The target was a protein from Candidatus Kaiserbacteria annotated as a family 2/family 8 glycosyl transferase, possibly just one domain of it. The binder was a 117-residue nanobody, numbered here sequentially rather than by an antibody scheme.

Target sequence: MEQNTSITFSFIVRAYNAKKTLGRAIESALSQDFDGPYEVIVVDDGSTDGTAEVLSSFTDERISLIQQENKGLIGASQTGLEAARGVVIMLLDADDESFSHTIRTVMPKFADSSIDYVYGDYHEEFEGTTKLVKASDVFKVPAGGIAWRREKLRVAGGFVGDTIFPEYELLLRMWGSWRGTYIAESLFLYHRDVSSITGDRKLVERAIEIICAKFPERAEQVNLIRSYDPLAT

Starting nanobody: QVQLVESGGGLVQAGGSLRLSCAASGITSRILYMAWYRQDPGKQRALVARIFVRGYIEYDDSVKGRFTISRDNAKNTVHLQMNSLKPEDTAVYYCNAVDRSTGENYWGQGTQVTVSS

Modelled complex:
Amino acid sequence: MEQNTSITFSFIVRAYNAKKTLGRAIESALSQDFDGPYEVIVVDDGSTDGTAEVLSSFTDERISLIQQENKGLIGASQTGLEAARGVVIMLLDADDESFSHTIRTVMPKFADSSIDYVYGDYHEEFEGTTKLVKASDVFKVPAGGIAWRREKLRVAGGFVGDTIFPEYELLLRMWGSWRGTYIAESLFLYHRDVSSITGDRKLVERAIEIICAKFPERAEQVNLIRSYDPLAT
Amino acid sequence: QVQLVESGGGLVQAGGSLRLSCAASGITSRILYMAWYRQDPGKQRALVARIFVRGYIEYDDSVKGRFTISRDNAKNTVHLQMNSLKPEDTAVYYCNAVDRSTGENYWGQGTQVTVSS
Repeated sequence: MEQNTSITFSFIVRAYNAKKTLGRAIESALSQDFDGPYEVIVVDDGSTDGTAEVLSSFTDERISLIQQENKGLIGASQTGLEAARGVVIMLLDADDESFSHTIRTVMPKFADSSIDYVYGDYHEEFEGTTKLVKASDVFKVPAGGIAWRREKLRVAGGFVGDTIFPEYELLLRMWGSWRGTYIAESLFLYHRDVSSITGDRKLVERAIEIICAKFPERAEQVNLIRSYDPLAT
Repeated sequence: QVQLVESGGGLVQAGGSLRLSCAASGITSRILYMAWYRQDPGKQRALVARIFVRGYIEYDDSVKGRFTISRDNAKNTVHLQMNSLKPEDTAVYYCNAVDRSTGENYWGQGTQVTVSS
């Protein structure tokens, strides 16, 4: 049966006022040590700073741009998912970077048809210093460290809700039905900035409260989310 | 281990030119980009220009049209051609490389550029 395409993997780059960092994110996504066909979908979520013009410097056919009115991380994630053609997808924020080994590390795990998502370790950069963060639980991994089987996301209704953590909402919603696996490899570089949304402790706490209130039947998973601080260094 | 060695700095009169070079050793195919930063006394290092492994180039707005970054892949060397130099270009210039597998930054020792009026 012919698939939608020979495309095996899709990066979904979520961009909002990211003129200074988007080029780096795209270059990291294009620099994969991977022989299979893949795509980089850039969702410009209503930027006003010239973010979309960064793409005029790129002629690579793997890149596509979608511009929309601002819908936040959830809306940008969903727009990218609806456009994605890869068997596997990964979110990438426009201020972060993928690694050269990311695709070739995660793709073999999806050869097992029972695997719905994969998560791994990540590096964190803060003020020029980089450190490895070992993932102890999928609920402690930023969105860019999780790879998803696209068909499973599509059937589940994708990224929905009103939180800055669409990945955790999705995991809670599908908990018990989906199977994930851990890879002891660093999958992306998280550039931490004290001025970011995740640097606002009240915003983060409110987002966690909203998610937890939505899934009272997931008490064990909800307690994991409540027991850790995603702002910890 | 990656090691970066800068050269080409020095004293030049305003309007003049300098060419900075950075020779890298211990580099593998794991470098995402090489860059030039500048540091003014008491300030953090600031990006001047960078060139990515695939050839994409970014410049700080203050140097566009005057500076050109280039890479010699055969020699693992990056260059910064600095034309139409101004006294405000005076700074220590650092070569930088970033590992595309870890995001680790590597730095050279720096080279002084002084532009006299």

The site had two parts. On one side, the target's helical residues Gly23, Arg24, Glu27 and Ser57, with nearby Phe58 and Asp60, met the nanobody's CDR2, while Ser28 met CDR1. On the other, the target's Asp33, Ser100, His123 and Thr130 met CDR3. All structures and outcomes here were computed, and none was checked by experiment.

The first mutant, G103S, scored far below the starting design, which served as the baseline. Gly103 in CDR3 had made a backbone hydrogen bond to the target's Thr130, and with serine the nanobody could not be placed reliably. Glycine tolerates tight spaces and unusual backbone angles, and the loop may have needed either.

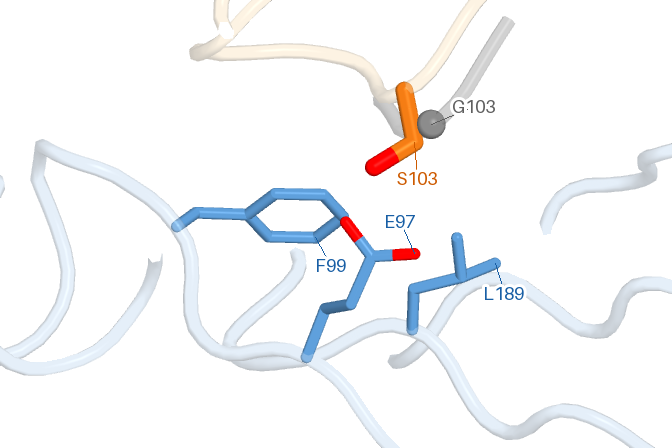
G103S near the target's Glu97, Phe99 and Leu189, with the old side chain in gray, the new one in orange and target residues in blue. Each close-up shows one of several predicted models, with close polar atoms joined by dashes; some don't hold up in repeat predictions, and the text doesn't count them.

S101T brought a predicted gain and became the baseline. The CDR3 serine had hydrogen-bonded to the target's Ser100, whereas threonine only grazed Phe99, Ser100 and His101. These contacts did not explain the gain, though a branched side chain might have steadied the loop.

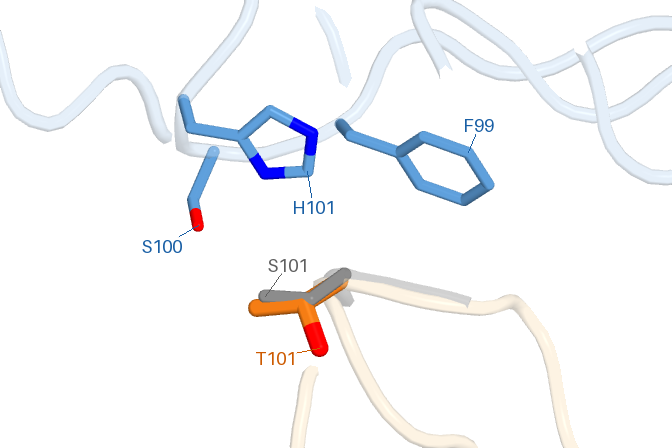
S101T beside the target's Phe99, Ser100 and His101.

R100K left predicted affinity essentially unchanged and was not kept. In CDR3, Arg100 had formed a salt bridge with the target's Asp33 and a hydrogen bond to the backbone of Ser31. Lysine lost both but still lay against the target's Ser100, with a hydrogen bond between their backbones. The arginine's extra interactions apparently added little.

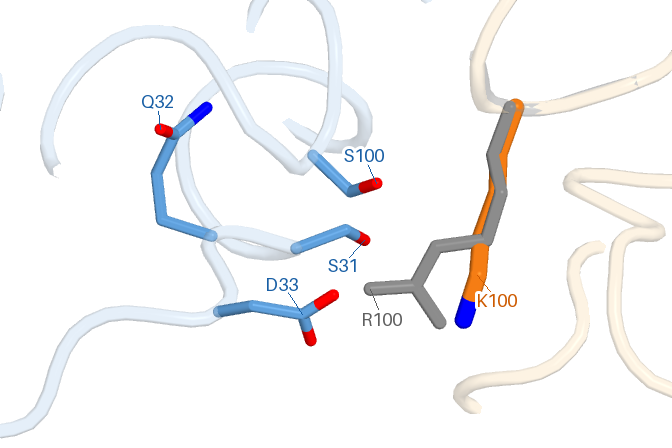
R100K with the target's Ser31, Gln32, Asp33 and Ser100.

T102G+G103Y produced a large predicted loss. Thr102 had rested against the target's His123 and Gly103 had bonded to Thr130, but the mutant had no dependable binding geometry. The two effects could not be separated, although the result fitted the earlier suggestion that position 103 needed glycine.

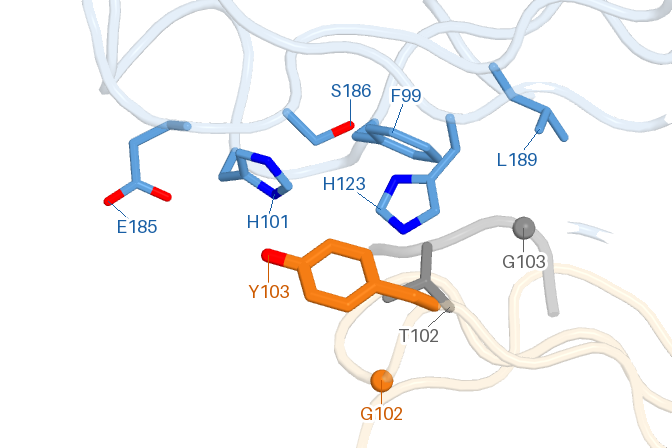
T102G+G103Y laid onto the baseline's pose, among the target's Phe99, His101, His123, Glu185, Ser186 and Leu189.

With V53A, predicted affinity was lower. The CDR2 valine had only brushed the target's Ser31, and alanine made no consistent contact. So light a touch hardly accounted for the loss, and valine may also have supported the shape of its loop.

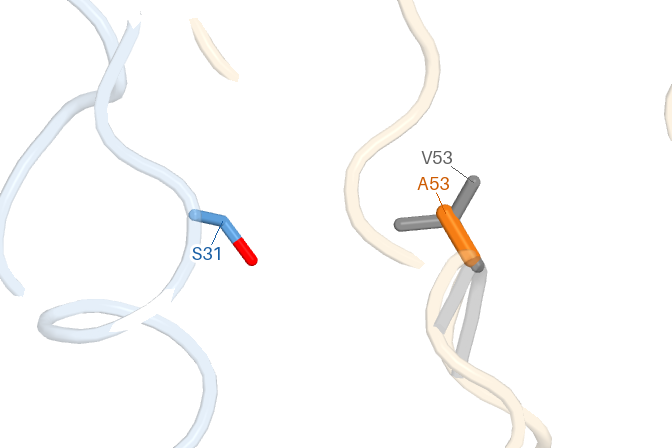
V53A next to the target's Ser31.

R50K+T102I scored far below the baseline, and its position on the target was uncertain. Arg50 in CDR2 had lain against the target's Arg24 despite their shared positive charge, and Thr102 against His123. This mutant alone could not show which mutation was responsible.

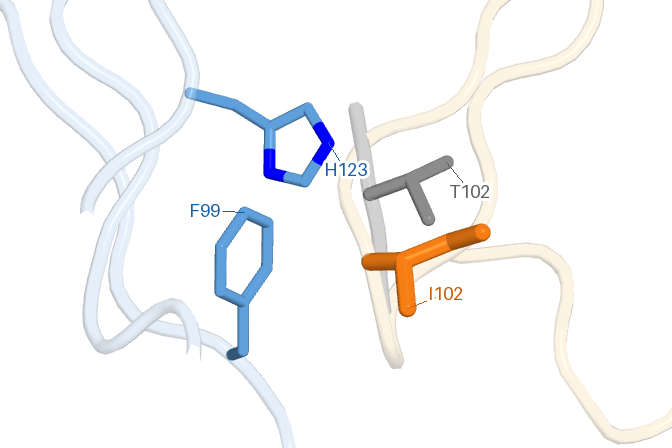
The T102I mutation of R50K+T102I, with the target's Phe99 and His123.

Predicted affinity was also much lower for R54Y+N105L, which yielded no trustworthy complex. Arg54 in CDR2 had formed salt bridges with the target's Glu27 and Asp60 and packed against Glu27 and Leu30, although the like-charged Arg62 was close. Asn105 in CDR3 had merely skimmed Gly128 and Thr130. Removing a positive charge from between two carboxylates was a plausible cause, but neither mutation was tested alone.

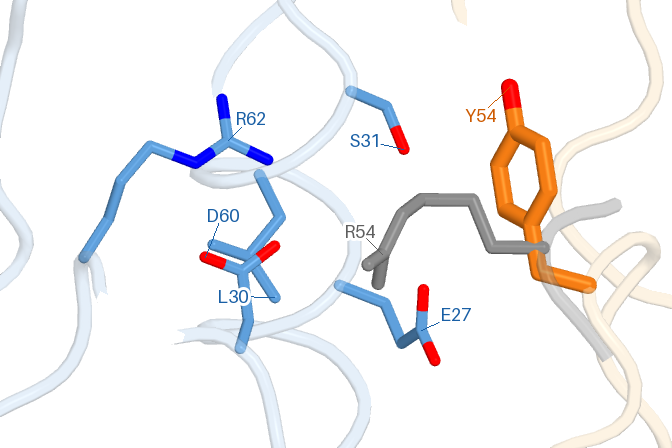
The R54Y mutation of R54Y+N105L, with the target's Glu27, Leu30, Ser31, Asp60 and Arg62.

T102I by itself scored level with the baseline and was set aside. Isoleucine sat against the target's His123 as threonine had, so a more hydrophobic side chain offered no evident advantage. The loss with R50K+T102I therefore probably came from R50K, or from the pairing. Two arginines can stack their flat guanidinium groups, which lysine cannot imitate.

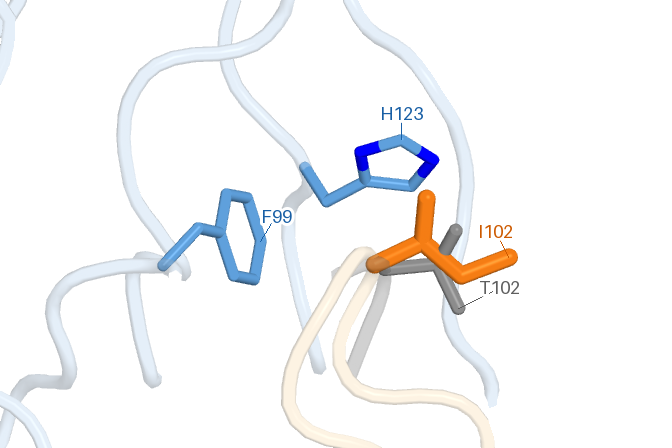
T102I with the target's Phe99 and His123.

T102N scored above the baseline and replaced it, so the design now carried S101T+T102N. Asparagine met the same target residue, His123, and no new hydrogen bond appeared. Its flat, polar amide may have suited the histidine ring better than branched threonine or isoleucine, but the contacts left the reason open.

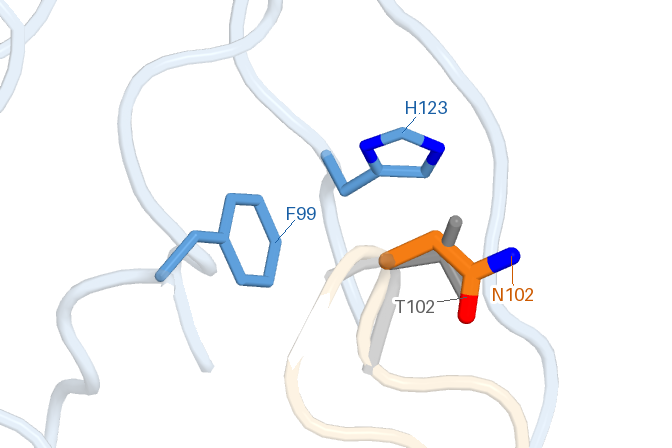
T102N with the target's Phe99 and His123.

A large predicted loss followed T101R+N102S. Serine preserved the contact that Asn102 had made with the target's His123. Arg101, however, traded threonine's light touches on Phe99, Ser100 and His101 for a place near the target's Arg104. Charge repulsion may have contributed, as may giving up the favorable asparagine.

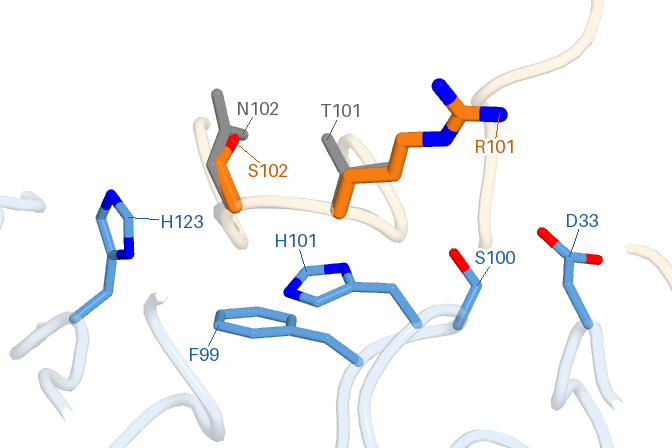
T101R+N102S among the target's Asp33, Phe99, Ser100, His101 and His123.

Y56V lowered predicted affinity. The CDR2 tyrosine had spanned the target's Gly23, Glu27, Ser57 and Phe58, while the shorter valine reached only the last two. Elsewhere, the binder's Arg100 lost its salt bridge to Asp33 and its packing on Ser100, and Asn102 left His123. New contacts formed from the binder's Tyr33 to the target's Glu97 and from its Gln44 to Glu127, suggesting that the whole nanobody had shifted.

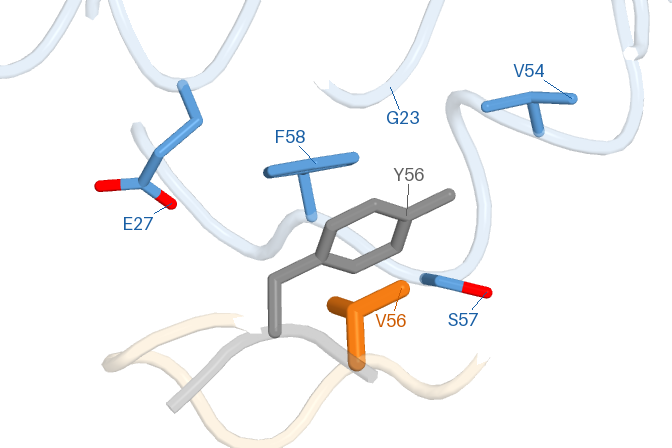
Y56V with the target's Gly23, Glu27, Val54, Ser57 and Phe58.

Y56F likewise scored below the baseline, even though phenylalanine covered the same target residues as tyrosine. A ring alone was thus not enough. The hydroxyl seemed to matter, perhaps by suiting a partly polar surface, though no hydrogen bond to the target explained it.

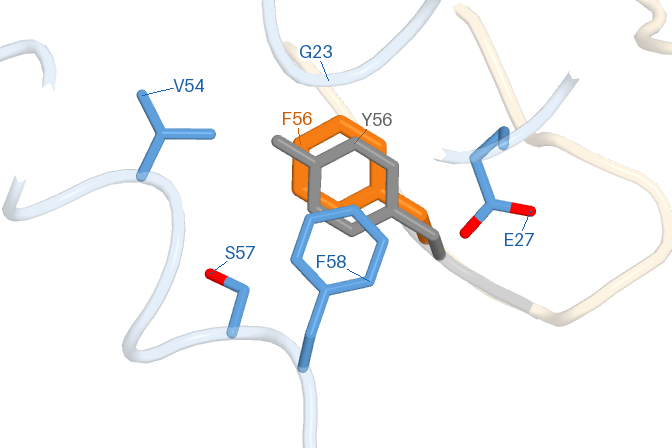
Y56F with the target's Gly23, Glu27, Val54, Ser57 and Phe58.

For F52Y, predicted affinity was far lower. Phe52 in CDR2 had packed against the target's Arg24 and Glu27, and with tyrosine no convincing arrangement emerged. The ring may have fitted too closely against this helix to accommodate a hydroxyl.

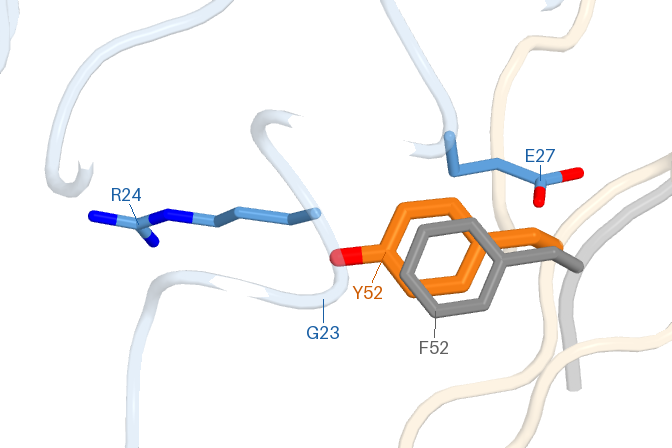
F52Y with the target's Gly23, Arg24 and Glu27.

V98G+R100K gave a predicted gain and became the baseline. In CDR3, Val98 had lightly touched the target's Glu97, and glycine had no lasting contact. Lys100 again gave up the Asp33 salt bridge while keeping the packing and backbone bond with Ser100. Elsewhere, the binder's Arg54 gained packing against Glu27, and its Tyr33 lost contact with Arg24. R100K had been neutral on an earlier baseline, which hinted that glycine let the loop settle differently, but V98G was never tested alone.

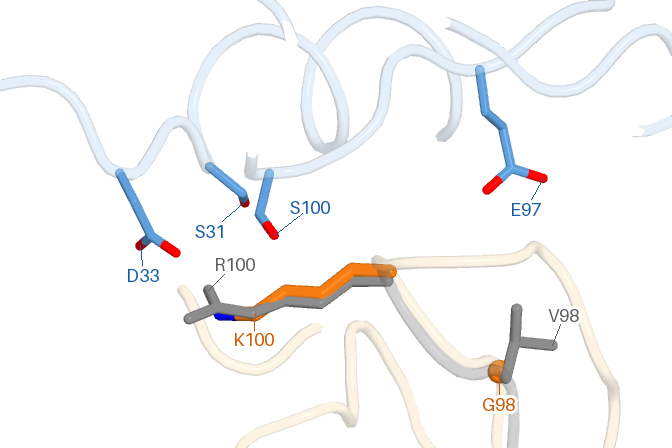
V98G+R100K with the target's Ser31, Asp33, Glu97 and Ser100.

The best design overall was therefore V98G+R100K+S101T+T102N. It scored far above the starting nanobody, and its interface was modelled with confidence.

Final nanobody: QVQLVESGGGLVQAGGSLRLSCAASGITSRILYMAWYRQDPGKQRALVARIFVRGYIEYDDSVKGRFTISRDNAKNTVHLQMNSLKPEDTAVYYCNAGDKTNGENYWGQGTQVTVSS

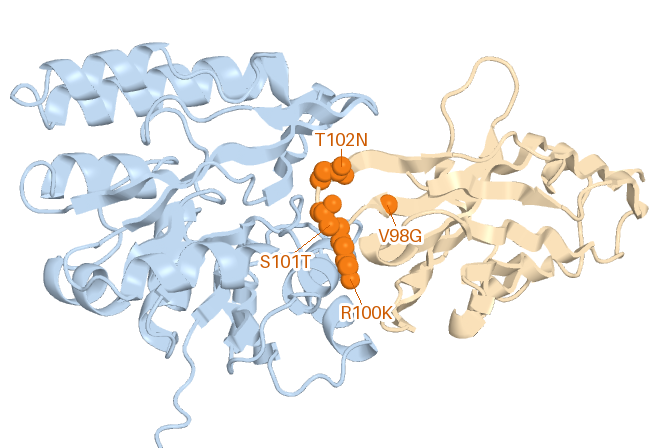
The final complex, with the target in pale blue, the nanobody in pale orange and side chains that differ from the start as orange spheres.

Taken together, the predictions favored leaving CDR2 intact. Binder position 52 needed phenylalanine against the target's Arg24 and Glu27, position 56 preferred tyrosine across Gly23, Glu27, Ser57 and Phe58, and position 53 preferred valine to alanine. Arg54 between Glu27 and Asp60, and Arg50 against Arg24, also looked worth keeping, though that evidence came from double mutants. Leu32 in CDR1 stayed against Ser28 but was never varied.

The predicted gains all came from CDR3. They favored threonine at 101, asparagine at 102 against the target's His123, and glycine at 98 paired with lysine at 100, whose backbone bonded to Ser100 without any need for the Asp33 salt bridge. The changes to avoid were replacing Gly103, adding a hydroxyl at 52, shrinking Tyr56 or removing its hydroxyl and, less certainly, placing a positive charge at 101 near the target's Arg104.